# Side-chain choices in a minibinder for a Blautia DUF3848 protein

A leucine sits near the end of a helix in the target, a DUF3848 domain-containing protein from Blautia, with charged residues earlier in the helix and a lysine-bearing loop just beyond. A 71-residue helical minibinder is modelled against this surface.

Target sequence: MGVKQDYLMRMINDIVRGLALVLTGKKEVRYELPQEQERTEEENLYARILEMADRGEINEAENILLGDFPENTPDYGIMVADFYQHLDEFDDDFLEEHDYSREEILEGLESLAEEYGLTES

Starting binder: PLSEEEKEAIRKRLKKEFEEQFLEYRAKYGYGEIGLRKALAATWLEFSPGASDFEEEVLLERIEELKKKYQ

Predicted starting complex, target first:
Amino acid sequence: MGVKQDYLMRMINDIVRGLALVLTGKKEVRYELPQEQERTEEENLYARILEMADRGEINEAENILLGDFPENTPDYGIMVADFYQHLDEFDDDFLEEHDYSREEILEGLESLAEEYGLTES
Amino acid sequence: PLSEEEKEAIRKRLKKEFEEQFLEYRAKYGYGEIGLRKALAATWLEFSPGASDFEEEVLLERIEELKKKYQ
Repeated sequence: MGVKQDYLMRMINDIVRGLALVLTGKKEVRYELPQEQERTEEENLYARILEMADRGEINEAENILLGDFPENTPDYGIMVADFYQHLDEFDDDFLEEHDYSREEILEGLESLAEEYGLTES
Repeated sequence: PLSEEEKEAIRKRLKKEFEEQFLEYRAKYGYGEIGLRKALAATWLEFSPGASDFEEEVLLERIEELKKKYQ
């Protein structure tokens, strides 16, 4: 039984809701990519990032999203929250197999929350 | 399992405490739409850790009530 992983998944969900509230006013992150021919360059890049994560290139996908994404991308915060929500759907074995962890999902979301002023001492 | 009396007591207490904390954050973050959103999110993050399923339901209900009350 993954009691620690259940705890982490609960914390991740709580932070995702906090982010959804500040960024959209809603209780959930809902991000849907348009059909391929209707996508912007940023949306095409994000689609490739998700494909990389699905192939197990999780750290690489994260680095591109956080470090190499175009400036002034519309809804970037929602996109990043959606990315971590996507990663949280992977099981523990898949994450571990690809040198990643549920703790890293939580850390990414905590950093995003801090950026939007949701966490303080 | 919680009795209906215990549930009602928890509901009343949580809704009161949530609004009190929300108003404190709203004074810090401002009274516009962005401030409303930030205050709700900050309060949610303060109350949600360790909440039972019932308590979480109450918190989410309260968020909707406060959005309407203070929008």

All structures and outcomes here come from computation, and none from an assay. Each variant is built on and compared with the incumbent, the best design so far. Mutations are always in the binder, and target residues are identified as such.

## K38M

Is K38M a predicted gain, loss or wash? A gain. On helix 2, K38 rests against target V22. Methionine keeps that contact and also reaches target G117 and L118, so an uncharged, flexible chain probably suits this nonpolar patch better. K38M is carried forward.

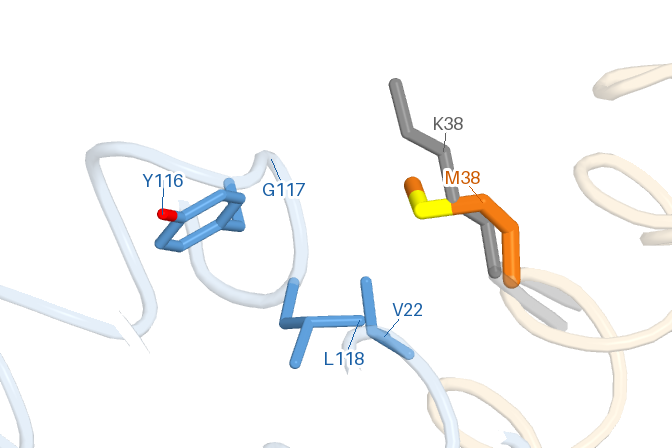
K38M beside target V22, Y116, G117 and L118, with the old side chain gray, the new one orange and target residues blue. Dashes in these pictures mark polar contacts in a single prediction; the discussion ignores those that don't recur across predictions.

## R37F

What does R37F do to predicted affinity? It lowers it sharply. From helix 2, R37 lies against target L21, V22, T24 and G25 and hydrogen-bonds to the backbone of target L23. Phenylalanine cannot make that bond, and the binder adopts a different pose, with F37 on target D14 and I15. Arginine seems to anchor the binder at the end of the target helix.

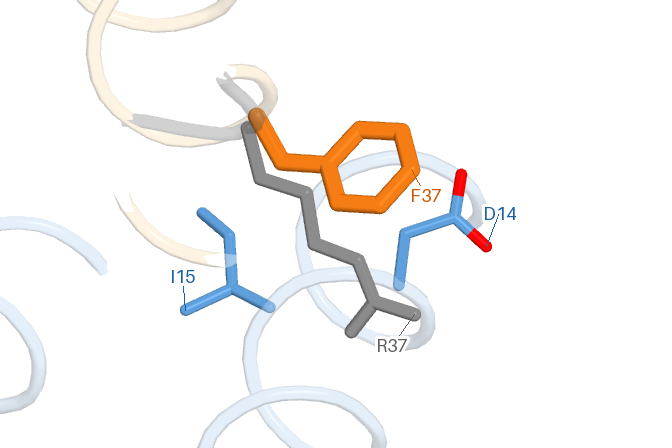
R37F with target D14 and I15, the incumbent overlaid on the variant's pose.

## A51I

Is the binder with A51I predicted to be weaker or stronger? Neither. This loop residue hydrogen-bonds to target R10 through its backbone, which isoleucine can do just as alanine does. Elsewhere, L45 gains contact with target G18, while M38 loses target V22 and L118.

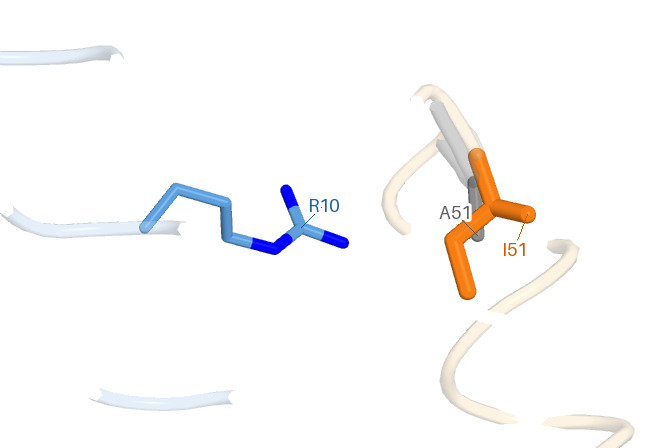
A51I beside target R10.

## R37W + A51W

Is R37W + A51W modelled as affinity-enhancing, affinity-reducing or affinity-neutral? Strongly affinity-reducing. The incumbent uses these positions to bond with target L23 and R10, but the variant cannot be placed reliably. Given R37F, the missing arginine is a reasonable suspect, although neither tryptophan is tested alone.

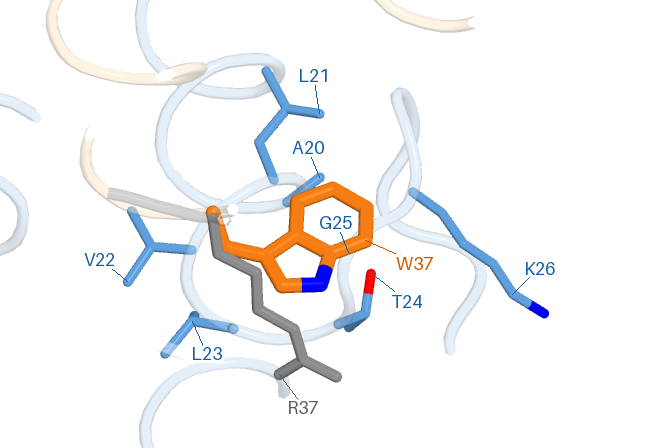
R37W overlaid on the incumbent's pose, with target residues A20 through K26.

## L60K

Does L60K reduce predicted affinity? Yes, greatly. L60 on helix 3 leans on target R17 and K27, whose long side chains offer nonpolar stems but positive tips. A lysine there is probably repelled. The binder docks differently, with K60 against target Y7.

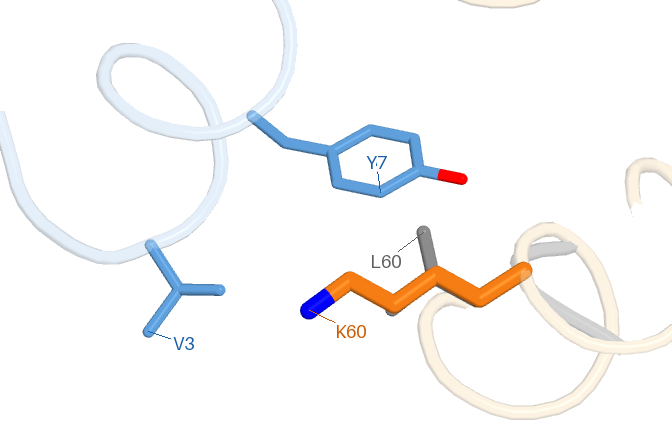
L60K with target V3 and Y7, the incumbent overlaid on the variant's pose.

## I63Q

A quick check on I63Q: computed gain, loss or wash? A large loss. Either residue at this helix 3 position touches target L21, but with glutamine the pose shifts. R37 loses target T24, and M38 loses target V22 and L118. A polar amide is likely a poor partner for the leucine.

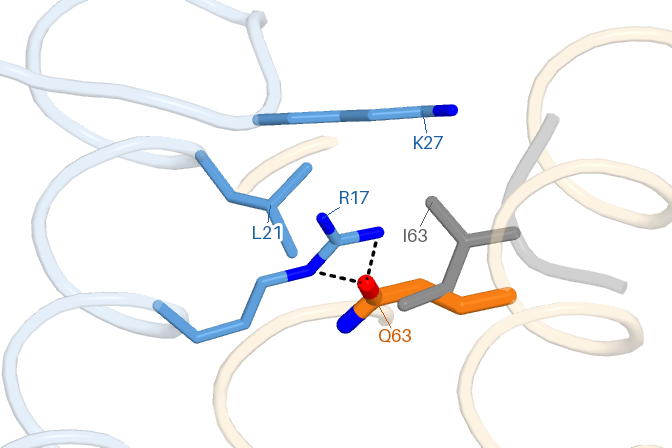
I63Q beside target R17, L21 and K27.

## E64Q

What is E64Q expected to do to affinity? Lower it. E64 on helix 3 lies against target K27 and forms a salt bridge with it, whereas glutamine finds no lasting contact. R37 and M38 also lose some packing. Because the two side chains are similar in size, the missing charge is the likely cause.

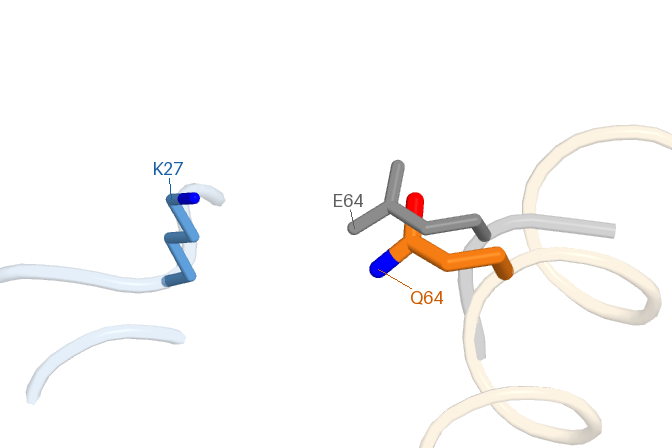
E64Q beside target K27.

## K68E

Weaker or stronger in the prediction: the binder with K68E? Neither. This helix 3 position makes no consistent target contact with either charge, which may explain its tolerance. The salt bridge from E56 to target R17 disappears at no evident cost.

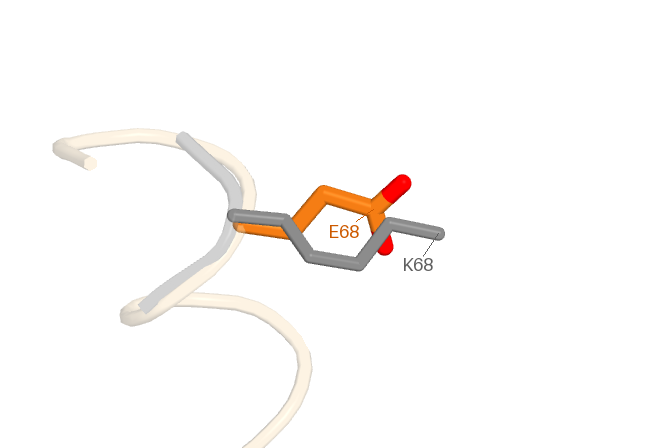
K68E, with no target residue near enough to draw.

## W44D

How is W44D categorised: predicted to enhance affinity, reduce it or leave it alone? It reduces it severely. W44 on helix 2 covers target D14 and R17 and hydrogen-bonds to the backbone of that aspartate. With D44, no dependable binding pose emerges. Losing the broad ring and placing a negative charge near target D14 plausibly both hurt.

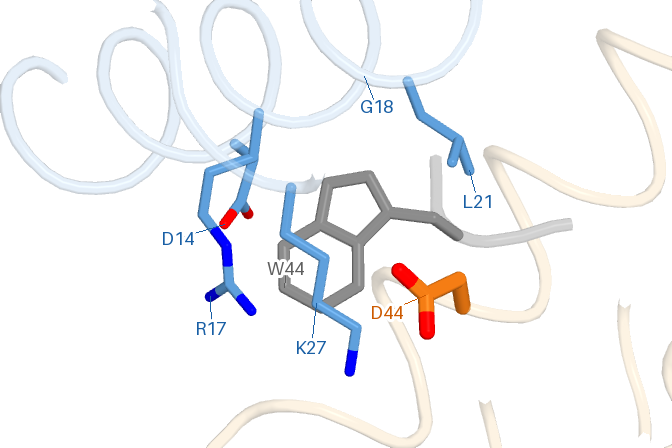
W44D with target D14, R17, G18, L21 and K27.

## E64D

Does E64D reduce computed affinity? No, it raises it. Aspartate gives up glutamate's packing against target K27 but preserves the salt bridge, and I63 now touches that lysine too. The shorter acid may allow a closer fit, despite the loss of E56's bridge to target R17. E64D joins K38M in the incumbent.

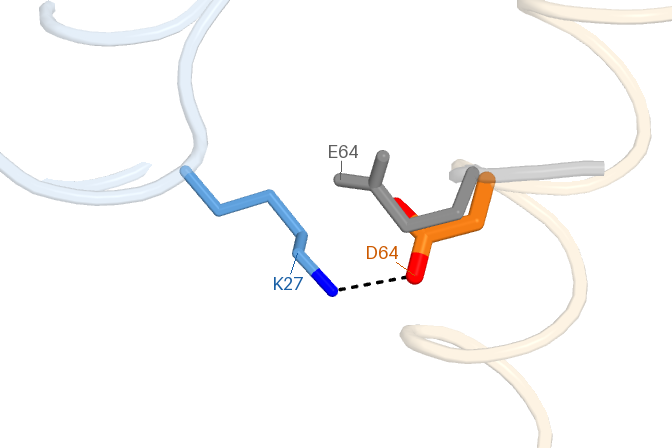
E64D beside target K27.

## L45F

Gain, loss or wash: what is predicted for L45F? A loss. L45 on helix 2 meets target I15 and L118, and phenylalanine adds target G18, A113 and T119. However, A41 leaves target L21, and S48 loses its hydrogen bond to target D14. The ring touches more residues but may prop its neighbours away.

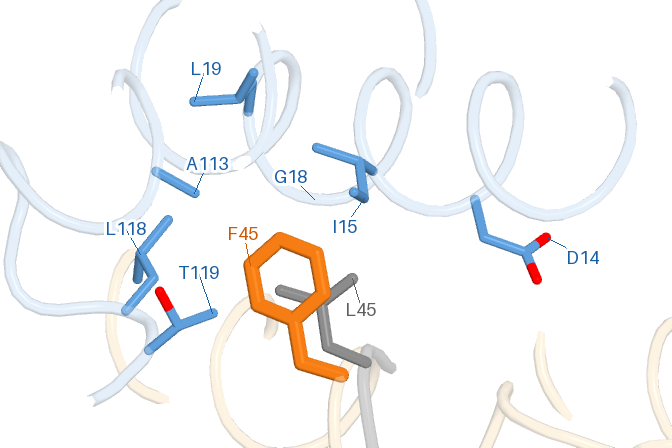
L45F among target residues including I15, G18, A113, L118 and T119.

## S48A

What does S48A do to modelled affinity? Nothing meaningful. S48 on helix 2 both touches and hydrogen-bonds to target D14. Alanine keeps the contact without the bond, suggesting that the hydroxyl adds little. The incumbent is unchanged.

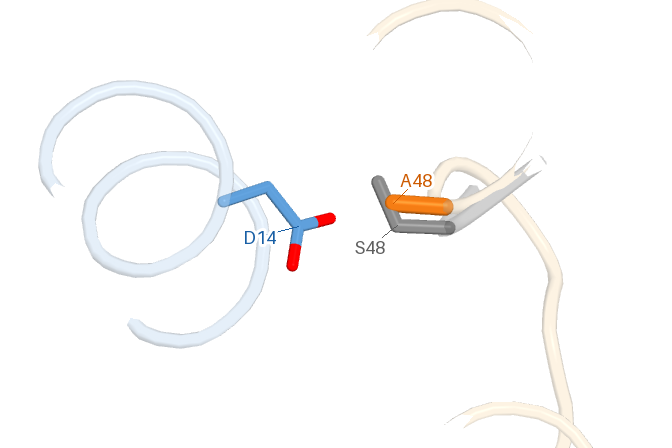
S48A beside target D14.

## L40F + L60F

Is predicted binding weaker or stronger with L40F + L60F? Weaker. Position 40 on helix 2 only grazes target L21, before and after. F60 keeps leucine's contact with target R17 and adds target L21 and K27, while E56 regains its bridge to target R17. Meanwhile, R37 and A41 lose target L21, and S48 loses its hydrogen bond. Crowding is plausible, but neither mutation can be blamed individually.

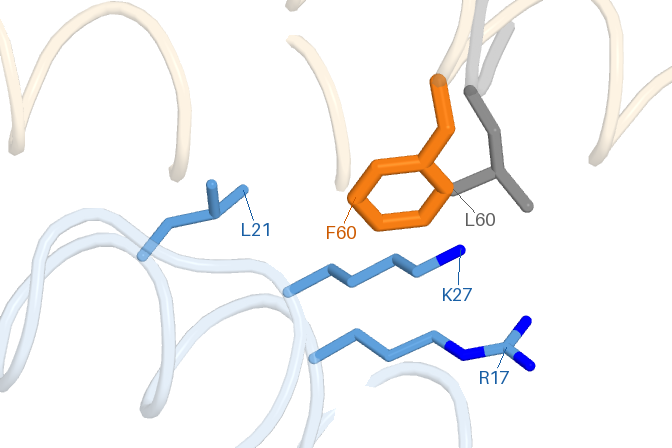
L60F beside target R17, L21 and K27.

## A51L

Does the prediction class A51L as affinity-enhancing, affinity-reducing or affinity-neutral? Affinity-neutral. As with isoleucine, the backbone bond to target R10 survives the larger side chain. L45 picks up target G18 and L60 gains a backbone hydrogen bond with target K27, while S48 loses its bond to target D14.

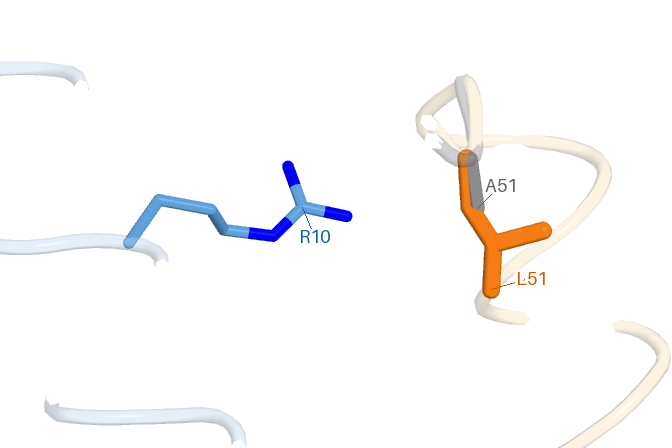
A51L beside target R10.

## Y29F

Does Y29F reduce expected affinity? No, it leaves it about as it is. Y29 on helix 1 hydrogen-bonds to the backbone of target G117, which phenylalanine, lacking the hydroxyl, merely brushes. R37 also loses its bond to target L23, and M38 its contact with target L118. Arginine's value at 37 therefore probably goes beyond that one bond.

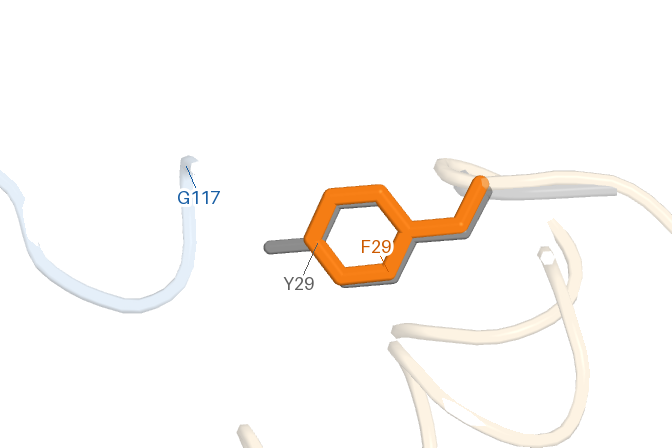
Y29F beside target G117.

## R37L + S48Y

Does R37L + S48Y compute as a gain, loss or wash? A large loss, with no trustworthy pose. Leucine lacks the reach and polar tip that R37 lays along target L21 through G25, and tyrosine may crowd target D14 where serine fits. Their effects cannot be separated, though every variant lacking R37 so far fares badly.

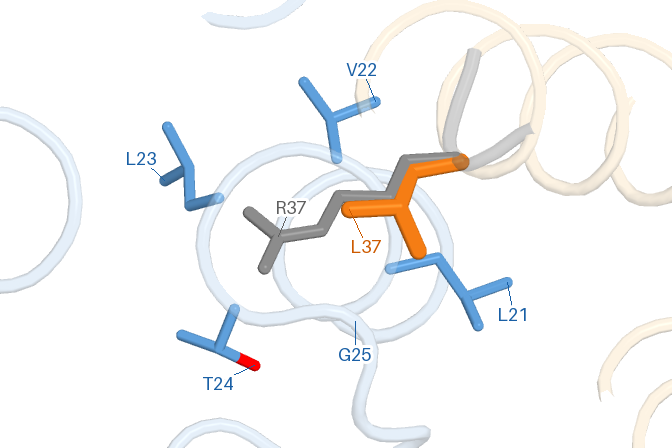
R37L overlaid on the incumbent's pose, with target residues L21 through G25.

## A42L + D64A

What happens to predicted affinity with A42L + D64A? It falls steeply, and the binder's placement becomes uncertain. A42 on helix 2 scarcely reaches target L118, and leucine adds bulk there. Alanine at 64 cannot form the salt bridge to target K27. E64Q suggests that this charge matters, but the pair alone cannot settle the cause.

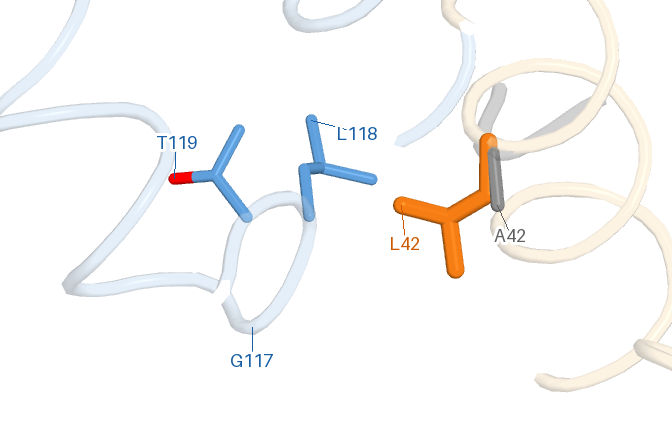
A42L overlaid on the incumbent's pose, with target G117, L118 and T119.

## A42L + S48A

Weaker or stronger, as modelled: the binder with A42L + S48A? Stronger. L42 settles against target L118, which alanine hardly reaches, and A48 stays on target D14 without serine's hydrogen bond. A41 gains target V22, although it and R37 lose target L21, and M38 loses target L118.

Since S48A alone is neutral, L42 probably supplies the gain, perhaps with help from A48. This also points to D64A as the likelier problem in the previous variant. A42L + S48A is carried forward.

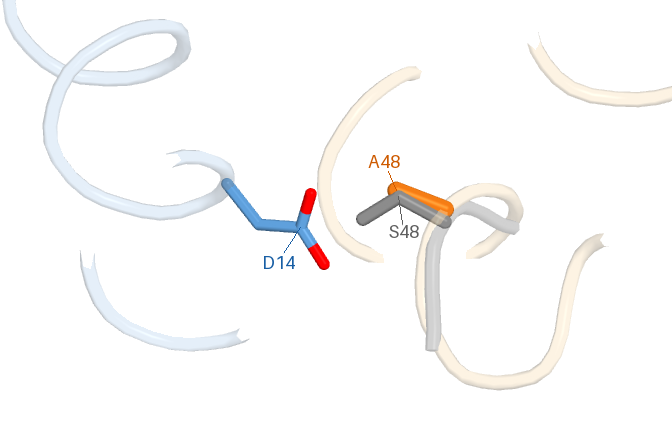
S48A with target D14.

## E46R

Which predicted category fits E46R: affinity-enhancing, affinity-reducing or affinity-neutral? Affinity-neutral. Although this position is on helix 2, neither glutamate nor arginine holds a persistent target contact, which likely explains why the charge reversal matters little. The incumbent keeps E46.

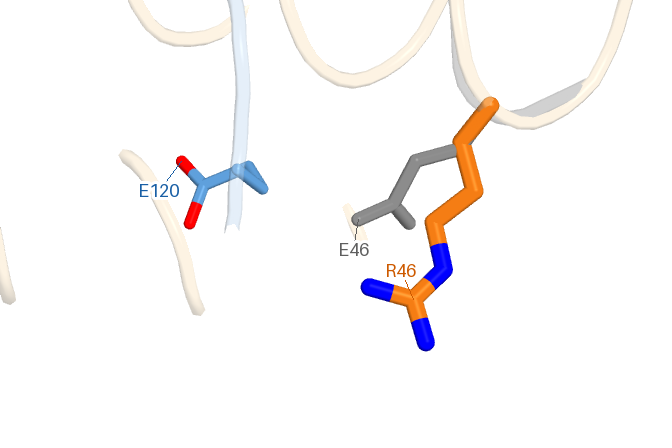
E46R with target E120.

## The overall best design

The best design carries K38M + A42L + S48A + E64D. It is predicted to bind far better than the start, with a confidently modelled interface.

Final binder: PLSEEEKEAIRKRLKKEFEEQFLEYRAKYGYGEIGLRMALALTWLEFAPGASDFEEEVLLERIDELKKKYQ

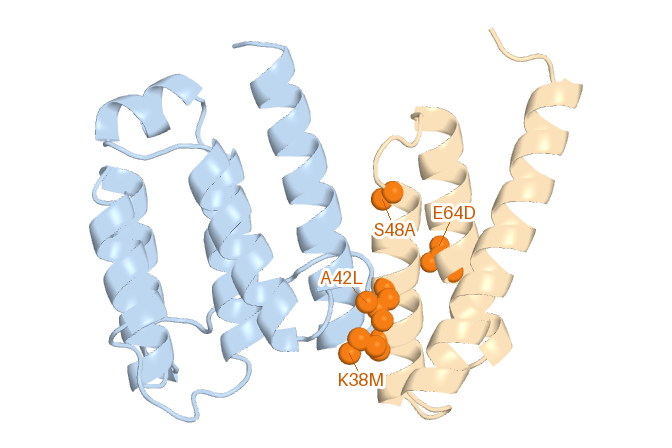
The final complex, with the target pale blue, the binder pale orange and side chains that differ from the start as orange spheres.

## What this target wants from a binder

The predictions favor an interface carried by helices 2 and 3. On helix 2, they favor R37 at the end of the target helix and W44 across target D14, R17 and L21. Medium-sized nonpolar side chains, M38, L42 and L45, suit the patch around target V22 and L118. On helix 3, they favor aliphatic L60 and I63 against target R17, L21 and K27, plus an acid at 64 to pair with that lysine, preferably aspartate.

Position 51 bonds through its backbone and accepts alanine, isoleucine or leucine. The hydroxyls at 29 and 48 appear dispensable, and charge reversals at 46 and 68 make little difference. The predictions argue against replacing R37, putting an acid at 44, a positive charge at 60 or a polar amide at 63, and neutralising 64. They also disfavor phenylalanine at 45, or at 40 and 60 together, even though the rings at 45 and 60 touch more of the target.